The target is the thiosulfate sulfurtransferase GlpE from Pseudomonadota.

Target sequence: MNNPPMYKEIEAEAAAKLITDSRVTIVDIRDTDAYQAGHLESAIQLNDSTLSEFLDQTSRENTLLVYCYHGISSAGAASFFIDQGFDDVSHIVGGFQAWKDRDLPTT

Starting binder: MSELLKEIFKEAKEQGVSLIEIMFYLAAPLGYPLTKESAKKGVEVLEKLPDDELERVLKFIKEIKEQ

Backbone model:
């Protein structure tokens, strides 16, 4: 019948290029303390209390980049967003740790 | 609630792991598909898991900030 879109697994440097080359909604699913200690610029913290509002207010045409600390939970988040109707979803392999290991910018 | 589940919540608070991170761990590594509804009802989802799956969740939480 149809082939649902699949999320993409990308490396931290590819994620940095994606952010530079396009308009991307960046989603950080880590806890508040981790988010406050350092996150990707413009990343939106997402948790169970803000999930419904995020889904209601975010266009399904948006390109999403989602990450967690090690890239494990963010794969599940990416799959969930695909199921919610987002067509262009990526997550960062190795998560925030990989981003830091590559000395990519944080705020 | 089960003792294992109580330990999960205590460890999540200690490690700074959000409930949504746990739910998304269930979705991908453990293969429990999430809906908008079940993602909001994380405690109820966890209460229905067998102990071996709860043990995997607890291990994930304990190791989330380790190498």

Nothing was measured in the lab: all structures were predicted, and each effect was judged by a model's score for the interface.

The first design mutated the binder with Leu19→Tyr, Phe24→Arg and Tyr25→Lys, and was far inferior by the score. In the starting binder's second helix, Leu19 had rested against the target's Asp48 and Tyr25 against Ile72, while Phe24 lay among Ile29, Ser73, Gly76, Ala77 and Phe80. The mutant could not be placed reliably. Putting a charge on that uncharged patch was a plausible cause, although the mutations were not separated.

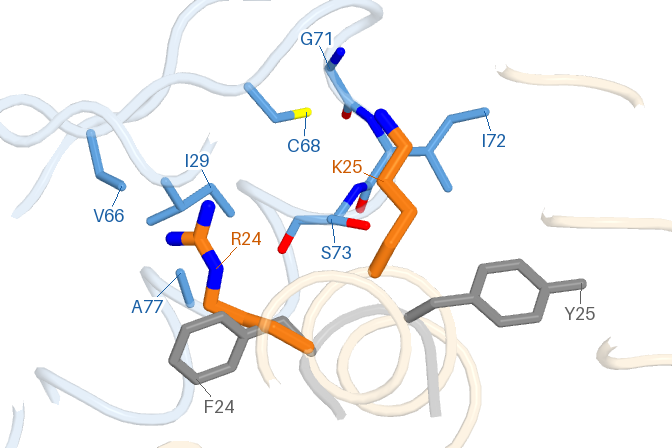
Phe24→Arg and Tyr25→Lys overlaid on the earlier pose near the target's Ile29, Ile72 and Ser73, with old side chains gray, new ones orange and target residues blue. These views use one predicted model apiece and draw its polar contacts as dashes; the description keeps to bonds found in a majority of the models.

Phe24→Tyr with Lys36→Met was predicted to impair binding, again without a dependable pose. Lys36, in the binder's third helix, had lain against the target's Leu55 and formed a salt bridge with Asp56. Methionine could keep the greasy contact but not the charge pairing, and tyrosine added a hydroxyl that may have lacked room or a partner.

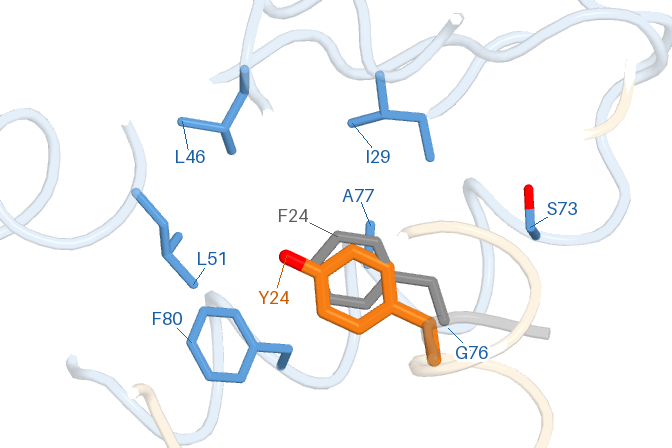
Phe24→Tyr with the target's Ile29, Gly76, Ala77 and Phe80.

The next design carried Leu34→Ile, Lys36→Arg and Ala39→Phe. It was superior by the score and became the parent sequence. Arg36 kept lysine's contacts with the target's Leu55 and Asp56 and added a hydrogen bond to Ser52, despite sitting near the positive Arg60. Alanine at 39 had touched only the target's Phe80, whereas phenylalanine also reached Leu51. Ile34, in a loop, remained marginal. Elsewhere, the binder's Ile20 picked up the target's Leu46, and its Lys65 hydrogen-bonded to Tyr69. Richer hydrogen bonding and more hydrophobic cover probably both helped.

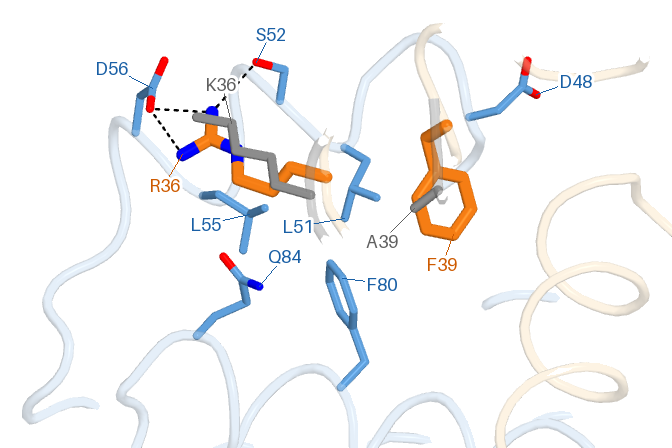
Lys36→Arg and Ala39→Phe beside the target's Leu51, Ser52, Asp56 and Phe80.

Combining Glu21→Arg, Phe24→Trp and Tyr25→Arg gave what was expected to be a much weaker binder. Glu21 had sat against the target's Ile29 and Arg30, with a backbone hydrogen bond to Ser73. No trustworthy complex emerged, so I could only infer that tryptophan was too bulky against the target's helix, or that the arginines brought unwelcome charge near its Arg30 and Ile72.

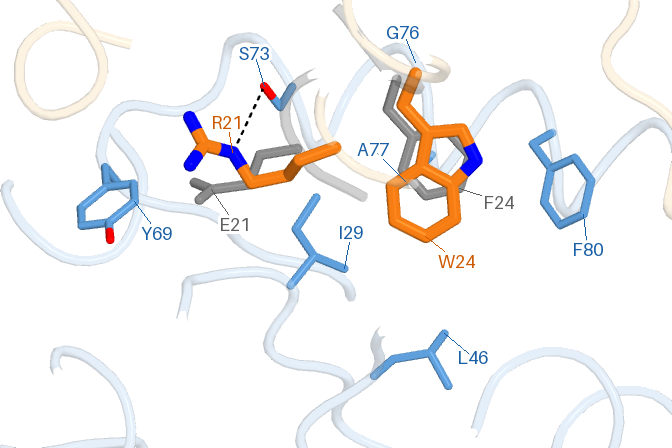
Phe24→Trp and Glu21→Arg with the target's Ile29, Tyr69, Ser73 and Phe80.

Ile20→Arg plus Glu21→His was predicted to impair binding severely. The binder's Ile20 had nestled against the target's Ile29, Leu46 and Asn47, a largely hydrophobic spot that would offer a charged group little. Histidine put a rigid ring where a flexible chain had been. With the docking left uncertain, neither explanation could be checked.

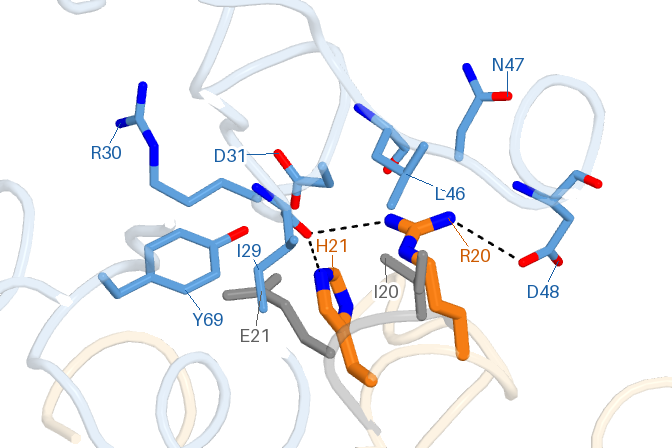
Ile20→Arg and Glu21→His near the target's Ile29, Arg30, Leu46 and Asn47.

A design with Val17→Phe and Ile64→Leu came out inferior by the score. The binder's loop residue 17 went from no stable contact to merely brushing the target's Asp31. In the fourth helix, Ile64 had leaned on the target's Tyr69 and made a backbone hydrogen bond to His70, while leucine only lay against His70. The binder's Lys65 also lost its bond to Tyr69, and Gln67 its contact with His70, suggesting that the C-terminal end had loosened.

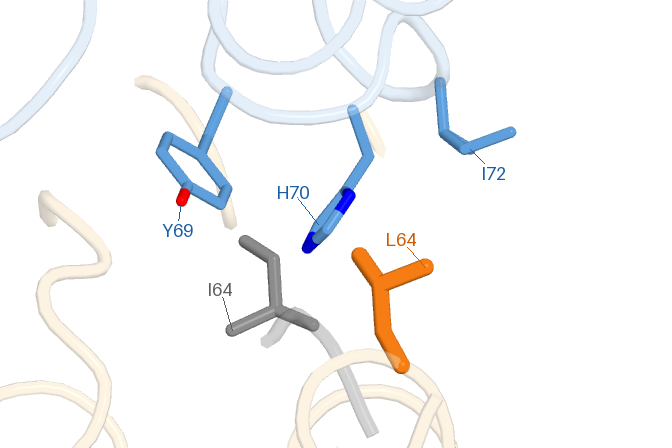
Ile64→Leu next to the target's Tyr69, His70 and Ile72.

Glu21→Asp and Lys65→Gln together were expected to make a weaker binder. Aspartate hydrogen-bonded to the target's Ser73 but, being a carbon shorter, no longer lay against Ile29 and Arg30. Gln65 gave up lysine's hydrogen bond and packing with the target's Tyr69 and just grazed His70. Lost reach at either position could have accounted for the decline.

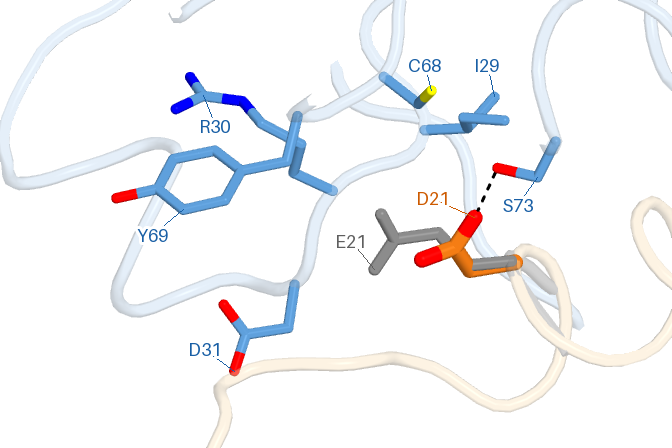
Glu21→Asp with the target's Ile29, Arg30 and Ser73.

With Phe24→Asn and Arg36→Gln, the design was far inferior by the score, and its position on the target was unresolved. Asparagine was a small, polar substitute for the ring that had covered the target's Gly76, Ala77 and Phe80, and glutamine could not form arginine's salt bridge to Asp56. Two separate anchors had probably been weakened at once.

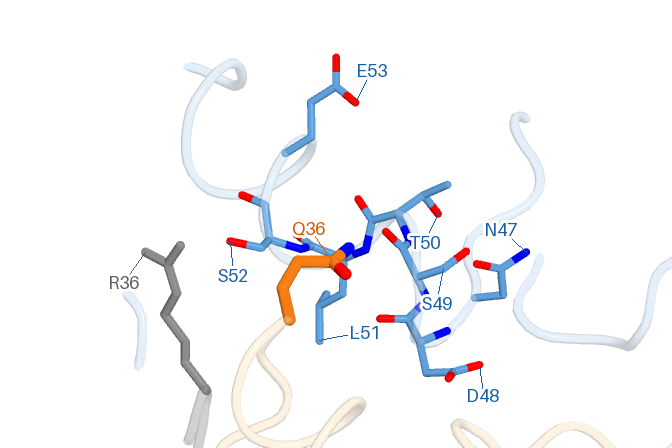
Arg36→Gln overlaid on the earlier pose, near the target's Asp48, Leu51 and Ser52.

Glu21→Met with Ala28→Glu was predicted to improve binding greatly, and this became the parent sequence. Met21 kept the contact with the target's Ile29 and the backbone hydrogen bond to Ser73, and traded Arg30 for packing against Tyr69 and Ser73. A flexible, uncharged chain seemed to suit that spot better than the charged or ring-bearing ones tried. Alanine at 28 had touched just the target's Ala75, but glutamate extended to Gly76 and Tyr7 and hydrogen-bonded to the latter. Meanwhile the binder's Gln67 gained a backbone hydrogen bond to His70, and Lys65 lost its bond to Tyr69. The credit could not be divided between the mutations.

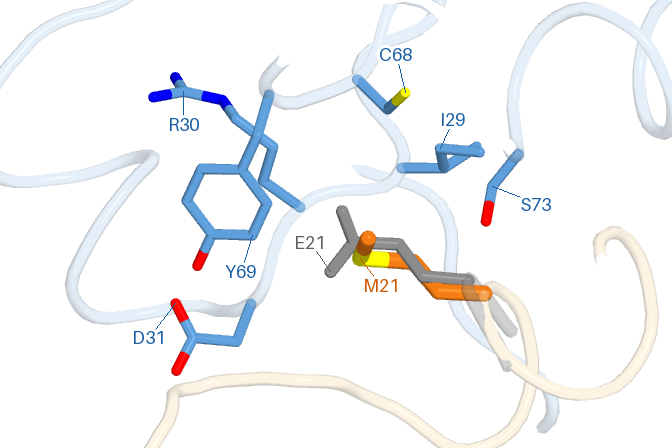
Glu21→Met among the target's Ile29, Arg30, Tyr69 and Ser73.

Next came Gly16→Leu and Pro29→Phe, expected to yield a far weaker binder. Gly16, in the loop before the binder's second helix, had made a backbone hydrogen bond to the target's Tyr69, and Pro29 had skimmed Ile72. Neither replacement found a lasting contact. The binder shifted, taking Met21 off the target's Tyr69 and Glu28 off Tyr7. Glycine may have allowed a loop shape or close approach that larger residues did not.

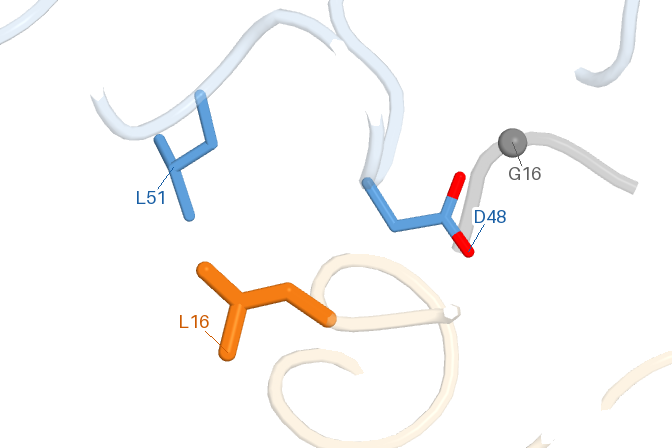
Gly16→Leu, with the old binder laid onto the new pose, and the target's Asp48 and Leu51.

The trio Leu19→Ala, Glu28→Ala and Arg36→Lys proved far inferior by the score. Ala19 hardly reached the target's Asp48, and Ala28 lost Tyr7 and only brushed Ala75 and Gly76. Lys36 kept the salt bridge to the target's Asp56, but lost the hydrogen bond to Ser52 and the contact with Gln84. The binder's Ile20 gained a contact with Ile29, apparently too little to offset trimming all of these side chains.

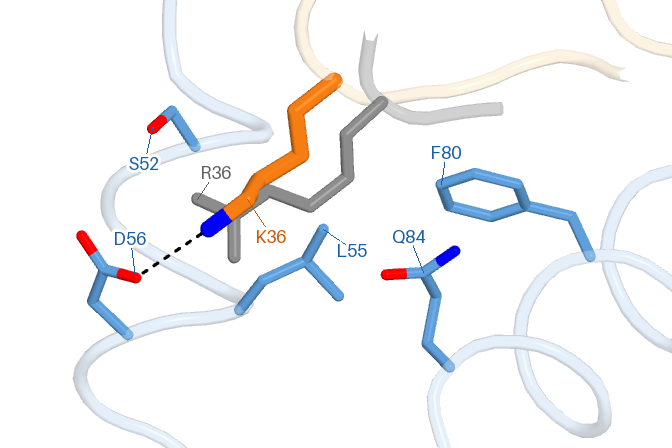
Arg36→Lys with the target's Ser52, Leu55, Asp56 and Gln84.

Predicted binding was badly impaired by Glu28→Val and Ile34→Asp. Valine held on to the target's Ala75 but not Tyr7 or Gly76, and aspartate lost isoleucine's faint contact with Phe80. The binder's Gly16 and Met21 lost their backbone hydrogen bonds to Tyr69 and Ser73, while Leu19 and Ile20 formed new ones to Asp48. The second helix seemed to have settled differently, perhaps because a short, branched residue at 28 supported it poorly.

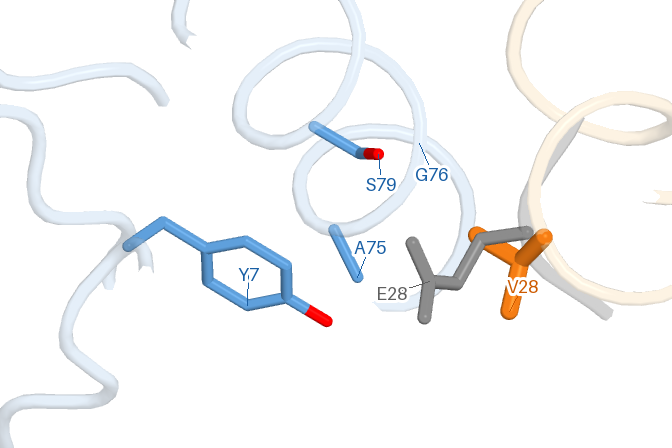
Glu28→Val near the target's Tyr7, Ala75 and Gly76.

Gly16→Asp paired with Phe39→Ile was expected to be a weaker binder than the parent sequence. Asp16 lost the backbone bond to the target's Tyr69 and sat by Asp31 and Asp33, where like charges probably repelled. Ile39 still touched the target's Leu51 and Phe80, so the contacts showed no obvious cost there, although the binder's nearby Arg36 lost its hydrogen bond to Ser52.

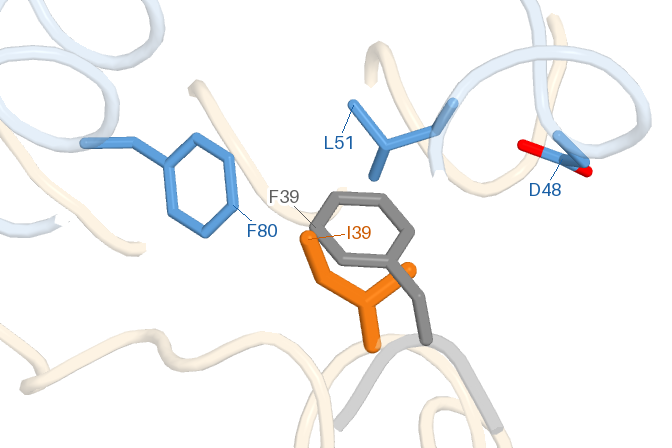
Phe39→Ile against the target's Leu51 and Phe80.

Another design introduced Gly16→Gln, Leu19→Tyr and Phe24→Thr, and was greatly inferior by the score. Gln16 hydrogen-bonded to the target's Asp33 instead of Tyr69, and Tyr19 exchanged packing on Asp48 for a backbone hydrogen bond. Thr24 still touched the target's Gly76 and Ala77 but not Ile29, Ser73 or Phe80. The binder's Met21 and Glu28 lost their hydrogen bonds, and Tyr25 left Ile72. The new polar contacts apparently could not make up for these losses.

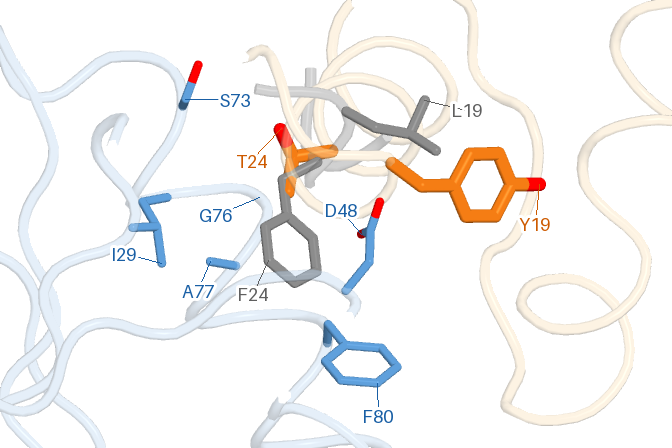
Phe24→Thr and Leu19→Tyr with the target's Ile29, Asp48, Gly76, Ala77 and Phe80.

Ile64→Arg and Gln67→Tyr were predicted to impair binding sharply. Arg64 left the target's Tyr69 and His70 for a salt bridge with Asp31. The terminal Tyr67 left His70 as well, lying on the target's Ile72 and making backbone hydrogen bonds with Gly71, Ile72 and Ser73. Those contacts looked attractive, but the binder's Gly16 and Met21 both came away from Tyr69, which may have cost more than the tail gained.

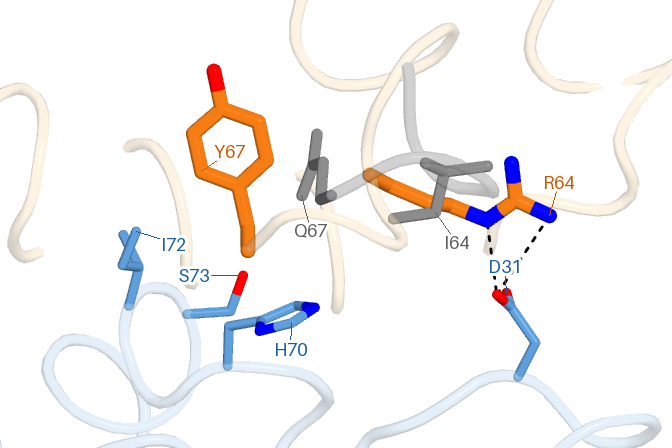
Gln67→Tyr and Ile64→Arg, with the old binder laid onto the new pose, near the target's Asp31, His70 and Ile72.

Pro29→Val with Ile64→Gln was expected to be a stronger binder and took over as the parent sequence. The contacts did not explain this well. Val29 skimmed the target's Ile72 as proline had, and Gln64 kept isoleucine's packing on Tyr69 and backbone bond to His70. The binder's Ile20 gained a contact with Ile29 and Arg36 a hydrogen bond to the backbone of Ser52, but Tyr25 left Ile72 and Glu28 left Tyr7. The Tyr7 contact was therefore not essential in the predictions.

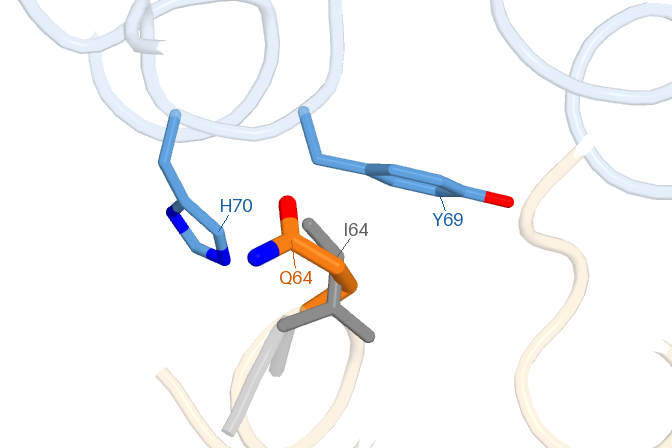
Ile64→Gln beside the target's Tyr69 and His70.

Phe24→Tyr and Ile34→Trp produced a design far inferior by the score, with no convincing placement. Phe24 had covered the target's Ser73, Gly76, Ala77 and Phe80, while Ile34 had only grazed Phe80. Tyrosine at 24 had now fared poorly with two different partner mutations, which cast suspicion on its hydroxyl, though tryptophan could also have crowded the binder's loop.

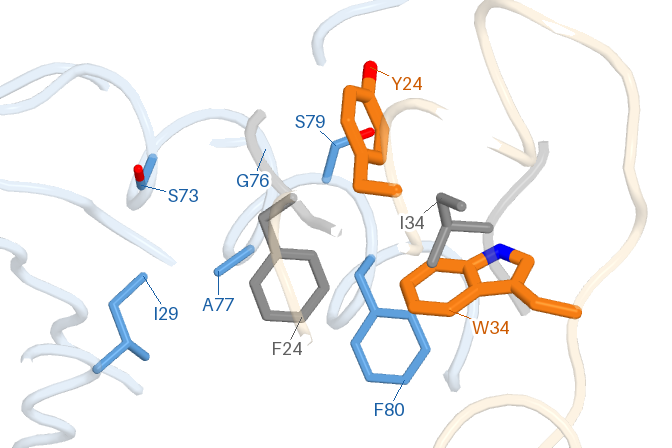
Phe24→Tyr and Ile34→Trp with the target's Gly76, Ala77, Ser79 and Phe80.

The best design overall carried Glu21→Met, Ala28→Glu, Pro29→Val, Leu34→Ile, Lys36→Arg, Ala39→Phe and Ile64→Gln. It was far superior to the starting binder by the score, with a confidently predicted interface.

Final binder: MSELLKEIFKEAKEQGVSLIMIMFYLAEVLGYPITRESFKKGVEVLEKLPDDELERVLKFIKEQKEQ

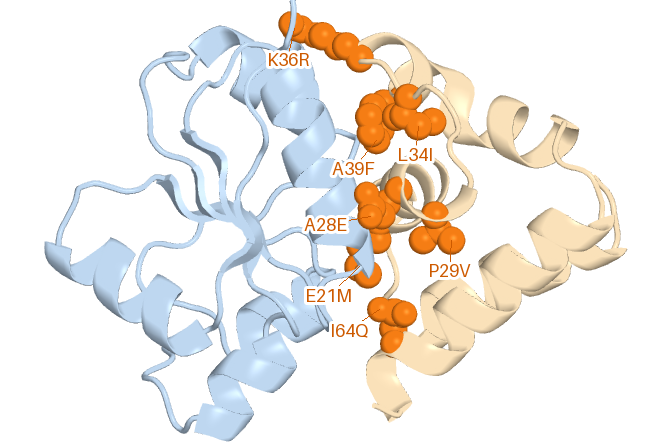
The whole final complex, with the target pale blue, the binder pale orange and side chains that differ from the start as orange spheres.

On this target, the predictions favored a hydrophobic center on the binder's second helix: Phe24 over the target's Ser73, Gly76, Ala77 and Phe80, Ile20 against Ile29 and Leu46, and a flexible Met21 reaching Tyr69. On the third helix, they favored Arg36 engaging the target's Ser52 and Asp56, with Phe39 covering Leu51 and Phe80. Around the edges, they preferred glycine at binder position 16, leucine at 19 against the target's Asp48, and glutamate at 28 by Ala75. They also preferred a fourth helix that stayed put, with Phe60 on the target's Ile72, Gln64 on Tyr69 and His70, and Lys65 on Tyr69.

Because mutations always came in groups, these preferences were inferred from patterns. The predictions argued against replacing Phe24, removing the positive charge at binder position 36, putting arginine at 20 or 21, shortening 28, or placing an acid at 16 near the target's Asp31 and Asp33. They also disfavored gaining peripheral contacts at the expense of those with the target's Tyr69 and Ser73.